# Shaping a minibinder against sigma-70

Our target was RNA polymerase subunit sigma-70 from Muribaculaceae, or possibly one domain of it. The site was largely helical, with hydrophobic patches bordered by charged side chains.

Here is the target sequence: MGKKTLGDKDLIIKALQNDQNAFRMLYEKHKNGLYVHISKYVQGKEDIEDLCQESFKKAFEQLPSYNPEYKFTTWLYSIGAHTALDHLKKQKNDVFASSVDHQAENGEMVSLTPEEEMVIVEMAEEVKKHLSSLQDIYRKPAELRFLKEYGYEEIAKELGLPLNTVKIRIMRAKVALITMLKR

And here is the 71-residue minibinder we started from: MTLKEAEKFLNILYEFFYHATKIIKYLEKEIAKGGENLEQNKKDLKDYRILHKNLKKYILLTERLIKKKKQ

Predicted complex (target, then binder):
């Protein structure tokens, strides 16, 4: 066994067999990426670190449900974002504590009506359409970010742009896309 | 819509939700201070609260869709 780094797929297979080194390797490989992702939602080093730990715990507990057709980082970062959103909800005591949101706890054989599925499909299509209509300087970084799931540094390398320029252009793209959702 | 497409859309929604959350917190703080932008800040807060509620709804529905497709 050389010192060659195992891919996520191989590490996940080993982790599913209760290989504790595989869990440790997945954590070490991805902890910084998850930290950066959570930092988009939450400020404060200690809070971000706590949410990272909680997110990895959830991910490893749910690892048998991970679908290998998808990037592990996509799945992991989704858990991280969800954990961060729950944290923000708790920090915000009064604004979105509605009884309607509590209905989503029904859980196991969650029924999704055709109308509800159509709403998601239509909204996704609208986001893609508005994304494609952005000026090129905003569109290209935003497409790499949102459709290709590139990190900011990967986008900067791909487009030959400074990192701060990428961050600003993606922020501007977010603002433009959010305006269409304010209805 | 494929499972992969739904997961990408969910990540976009989380980024938008985080942005809206930060703006709401900023506006609530500015409104509590009072000051000359009070009425504009109140209008913006109302709009962002509606957006925030809609984003949460879309996130929950998209999470349910993803869960259904994994079955």
């Amino acid at each position: 066994m050389g010192k060659k780094t195992l891919g996520d797929k191989d590490l996940i297979i080993k982790a599913l067999q209760n290989d504790q080194n595989a869990f440790r390797m997945l954590y070490e490989k991805h902890k910084n990426g998850l930290y950066v992702h959570i930092s988009k939602y939450v400020q404060g080093k200690e809070d971000i670190e706590d949410l990272c730990q909680e997110s990895f715990k959830k991910a490893f507990e749910q690892l048998p449900s991970y679908n290998p057709e998808y990037k592990f980082t996509t799945w992991l970062y989704s858990i991280g974002a969800h954990t961060a959103l729950d944290h923000l909800k708790k920090q915000k005591n009064d604004v979105f504590a509605s009884s309607v949101d509590h209905q989503a706890e029904n859980g196991e054989m969650v029924s999704l009506t055709p109308e509800e599925e159509m709403v998601i499909v239509e909204m996704a299509e609208e986001v893609k359409k508005h994304l494609s209509s952005l000026q090129d300087i905003y569109r290209k970084p935003a497409e790499l970010r949102f459709l290709k799931e590139y990190g900011y540094e990967e986008i900067a390398k791909e487009l030959g742009l400074p990192l701060n320029t990428v961050k600003i252009r993606i922020m501007r793209a977010k603002v433009a896309l959010i305006t269409m959702l304010k209805r | 819509m494929t499972l992969k497409e739904a997961e990408k859309f969910l990540n976009i929604l989380y980024e938008f939700f985080y942005h809206a959350t930060k703006i709401i917190k900023y506006l609530e703080k500015e409104i509590a201070k009072g000051g000359e932008n009070l009425e504009q800040n109140k209008k913006d807060l109302k709009d962002y609260r509606i957006l925030h509620k809609n984003l949460k709804k879309y996130i929950l529905l998209t999470e349910r869709l993803i869960k259904k497709k994994k079955q």

Every structure and binding outcome here was a prediction, with no affinity measurement behind it.

At the start, the binder's first helix laid F9, I12 and F16 against the target, and its E15 formed salt bridges with target R145 and K174. The second helix supplied L51, Y58, L61 and L65. A script chose the mutations, and each mutant was built on the current lead and compared with it.

## Around target I178

We began with L51Y, which was predicted to be advantageous and became the current lead. The leucine had rested against target I178, L181 and K182. Tyrosine kept those partners and reached T179 as the binder shifted, so its broader ring probably covered this patch better.

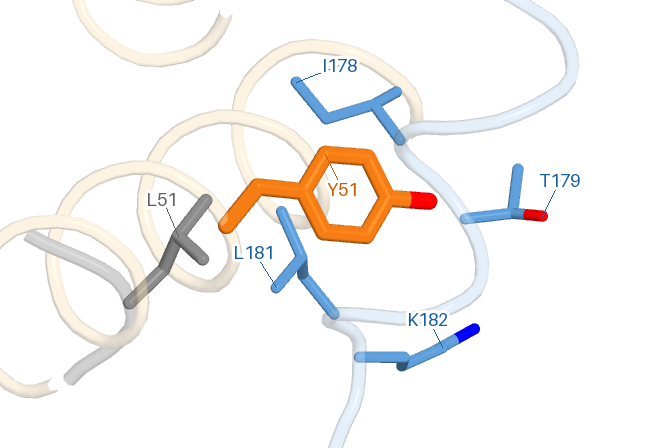
L51Y beside target I178, T179, L181 and K182, with the old side chain gray, the new one orange and target residues blue. Throughout, dashed lines are the polar contacts of just the one model drawn; the text goes by what most predictions agree on, which may be fewer bonds.

A20Q, on the first helix, was predicted to be damaging and was dropped. Alanine had only grazed target I178. Glutamine pressed against it, while binder Y48 lost its own contact there, which suggested that the longer, polar side chain competed for space.

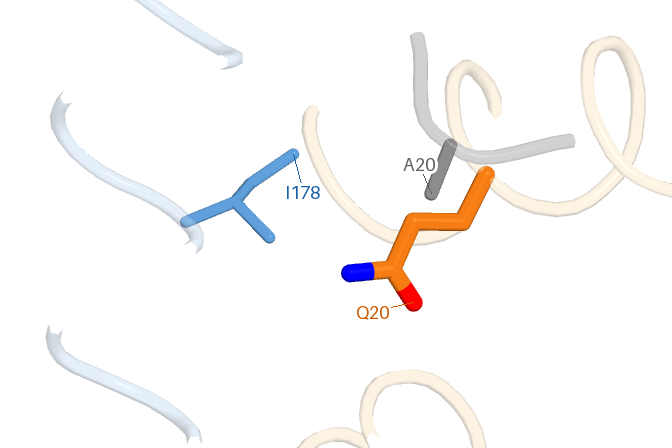
A20Q beside target I178.

## The first helix and its neighbors

K22R with E63Y was predicted to be tolerated, and like every merely tolerated mutant, it left the current lead in place. Binder K22 had lacked a steady partner, and arginine brought its positive charge near target K174. On the second helix, tyrosine kept the glutamate's contact with target F96 but lost K92.

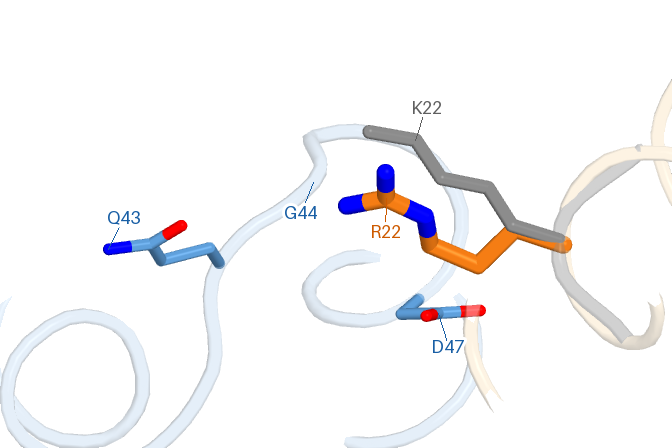
K22R with target Q43, G44 and D47, the old binder overlaid on the new pose.

For K22L with E63A, the prediction was again neutral. Leucine found target L85 and L88 in a shifted pose, while alanine gave up target K92 and F96 and only brushed V100. The gain and loss may have canceled.

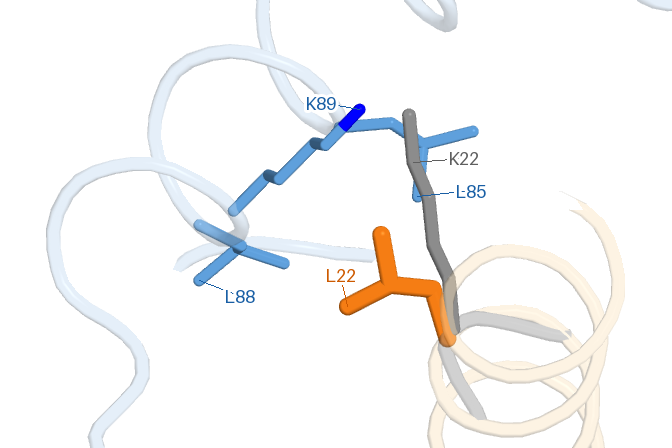
K22L with target L85, L88 and K89, the old binder overlaid on the new pose.

E15W with I50A was predicted to be severely damaging. Binder E15 had made salt bridges to target R145 and K174 and a hydrogen bond to Y152, and binder I50 had leaned on target K182. The mutant could not be placed reliably, so its contacts were unknown. Losing a negative charge beside basic residues was a plausible cause, though neither mutation was tested alone.

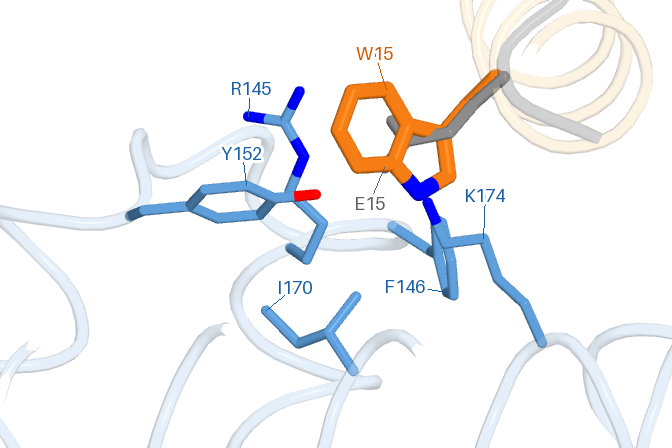
E15W overlaid on the earlier pose, with target R145, F146, Y152 and K174.

Y18M with K22F made little predicted difference. Methionine traded the tyrosine's contact with target L88 for one with Q91, and phenylalanine, like the lysine before it, found no lasting partner.

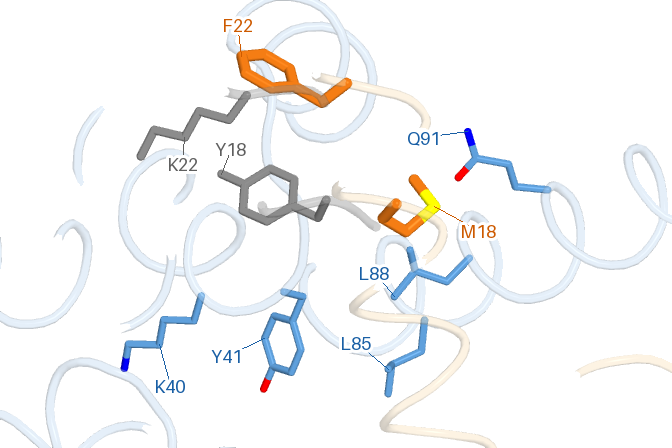
Y18M and K22F near target L85, L88 and Q91.

F9Y with I66V was also predicted to be tolerated. Either ring at binder position 9 lay against target I120, M123 and A124, so there was apparently room for a hydroxyl. Position 66, on the second helix, had no steady contact before or after.

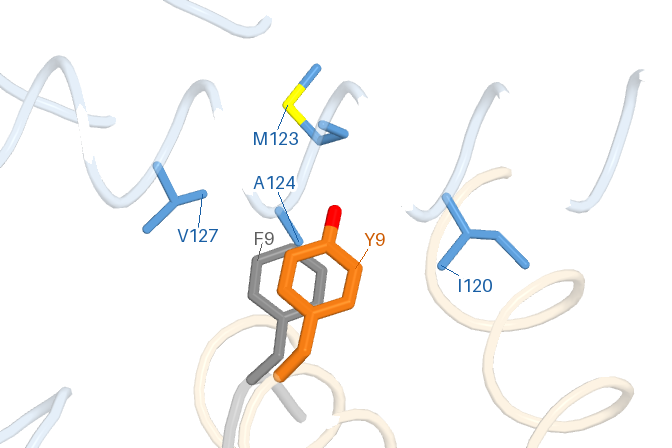
F9Y with target I120, M123, A124 and V127.

The prediction for E15F with Y48F was severely damaging. No dependable pose emerged. Phenylalanine could not replace E15's salt bridges, whereas binder Y48, which had touched target I178, lost only a hydroxyl. Both mutants with an aromatic residue at 15 had fared very badly, implicating the glutamate without isolating it.

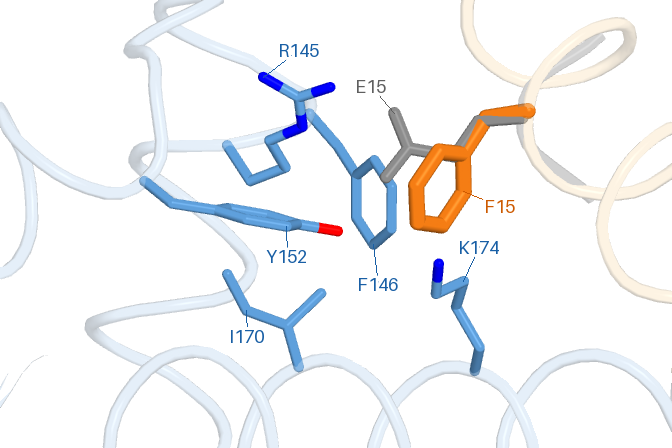
E15F overlaid on the earlier pose, with target R145, F146, Y152 and K174.

## Along target M171 to I178

Y18A with H19F was predicted to be advantageous, and both mutations joined L51Y in the current lead. Histidine had touched target K174, while phenylalanine, with the binder repositioned, spanned M171, K174 and V175. Alanine only skimmed target Y41 and the tyrosine's former partner, L88. The more hydrophobic ring plausibly suited methionine, valine and the lysine's carbon chain, but trimming position 18 may also have helped.

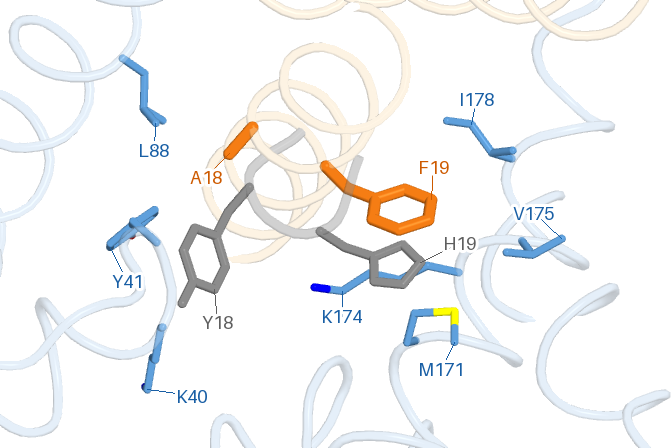
Y18A and H19F with target Y41, L88, M171, K174 and V175.

A20S came out as tolerated in the prediction. Serine, like alanine, scarcely reached target I178, although the pose moved and binder F19 lost target M171. Set beside the glutamine result, this suggested that position 20 suited small residues.

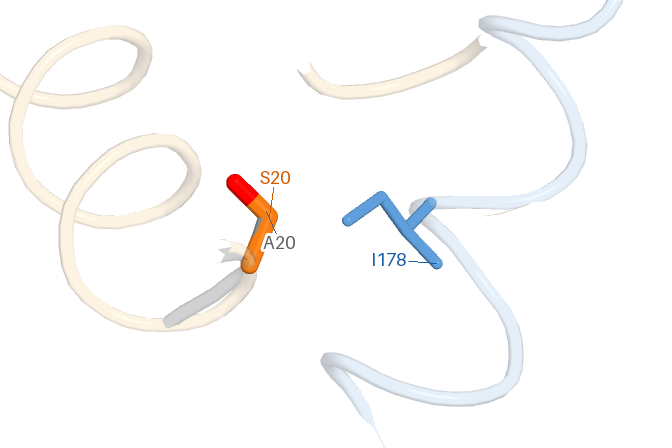
A20S beside target I178, the old binder overlaid on the new pose.

F19G with Y48Q was predicted to be highly damaging. Glycine gave up the ring's contacts with target M171, K174 and V175, and glutamine did not keep the tyrosine's hold on I178. Binder F16 also slipped off I178. Stripping aromatic cover from this helix probably mattered, and glycine may have loosened the binder's own helix.

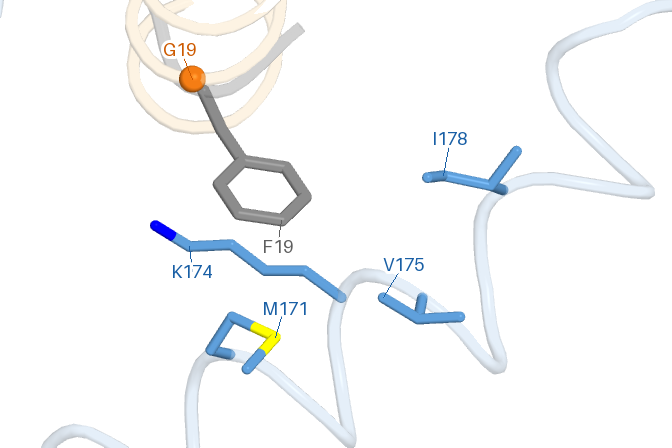
F19G with target M171, K174, V175 and I178.

## Across both binder helices

Y14F was predicted to be tolerated. The tyrosine had lain against target Y41 and L85, while phenylalanine had no consistent partner, so those contacts seemed dispensable.

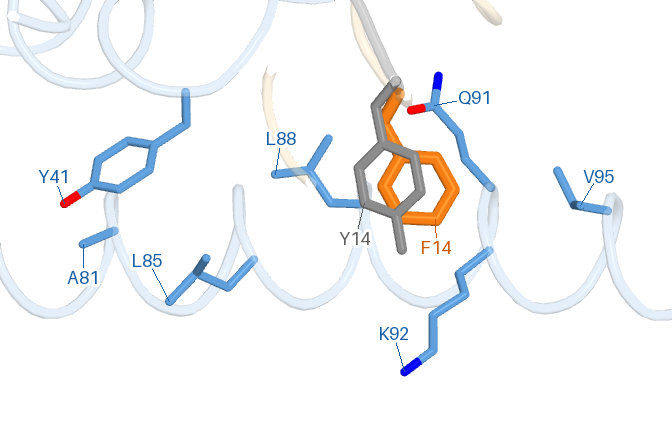
Y14F near target Y41, L85 and L88.

On its own, Y48R was predicted to be damaging. Arginine lost the tyrosine's packing against target I178 and just grazed V175, and binder Y51 lost target L181. A flexible, charged side chain was probably a poor substitute for a ring on this nonpolar surface.

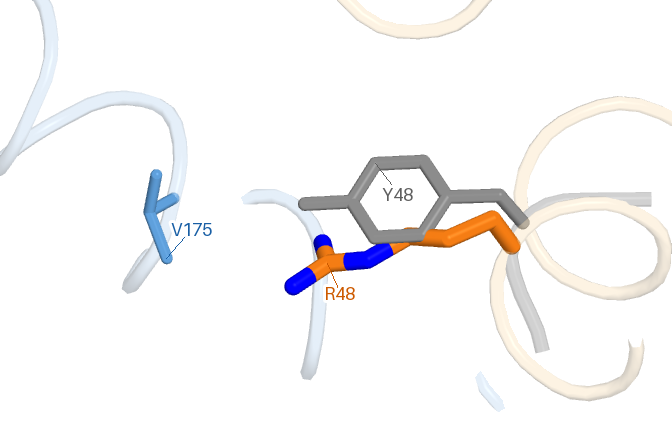
Y48R beside target V175, the old binder overlaid on the new pose.

With L61N, predicted binding stayed about the same. Leucine had contacted target E116 and I120, and asparagine, in an adjusted pose, met L112 and I120. This second-helix position apparently did not require a hydrophobic residue.

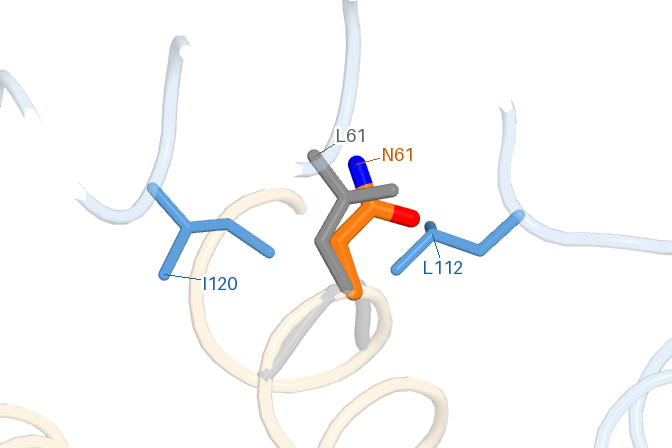
L61N with target L112 and I120, the old binder overlaid on the new pose.

F16V with F17L was predicted to be damaging. Binder F16 had nestled among target F146, K174, L177 and I178, and valine reached only L177 and I178. Leucine at 17 lost target F96. The smaller side chains likely left the interface underfilled, though their separate shares were unknown.

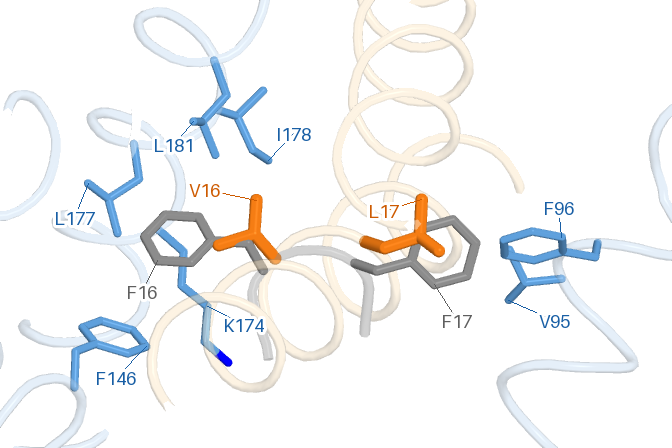
F16V and F17L with target F96, F146, K174, L177 and I178.

K67L with K68N, near the second helix's end, was predicted to be tolerated. As the pose shifted, position 67 exchanged target V110 for L85. Asparagine moved position 68's hydrogen bond from the backbone of target L112 to that of V110 and touched S111, seemingly an even trade.

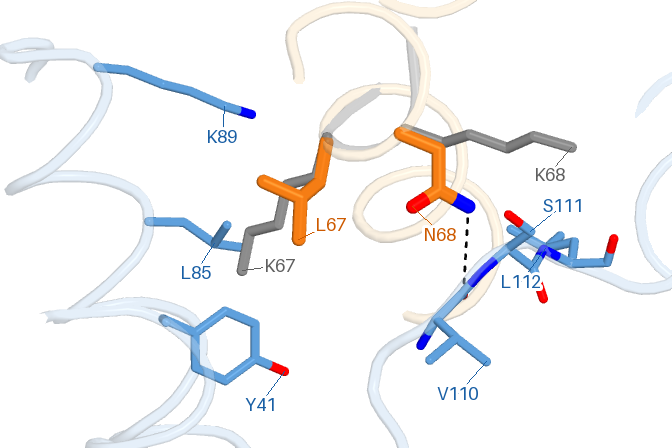
K67L and K68N with target L85, V110, S111 and L112, the old binder overlaid on the new pose.

## The whole interface

The best design overall carried Y18A, H19F and L51Y, a combination predicted to be strongly advantageous over the start, with a confidently modeled interface.

Its sequence was: MTLKEAEKFLNILYEFFAFATKIIKYLEKEIAKGGENLEQNKKDLKDYRIYHKNLKKYILLTERLIKKKKQ

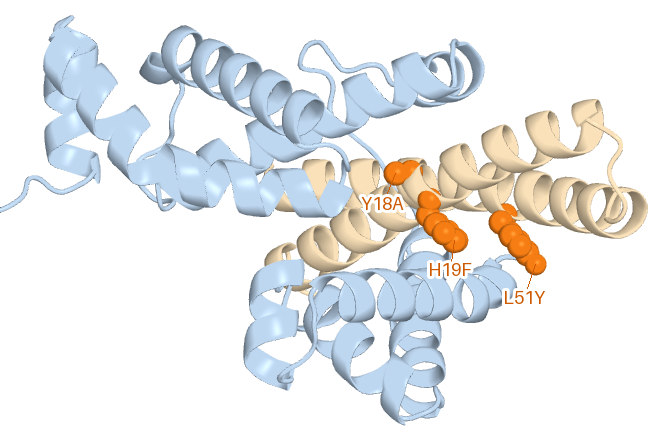
The final complex, with the target pale blue, the binder pale orange and the side chains from Y18A, H19F and L51Y as orange spheres.

So what did this target want? The predictions favored aromatic side chains at binder positions 16, 19, 48 and 51, covering the target from M171 to K182, and a glutamate at 15 facing target R145 and K174. The evidence was most direct for 48 and 51, which were mutated alone. Either phenylalanine or tyrosine served at 9 against target I120, M123 and A124, small residues suited 20, and positions 14, 22, 61, 63 and 66 to 68 accepted the replacements tried.

The predictions argued against glutamine at 20 and arginine at 48. Judging from paired mutations, they also disfavored shrinking the rings at 16, 17 and 19 or trading the charge at 15 for an aromatic ring.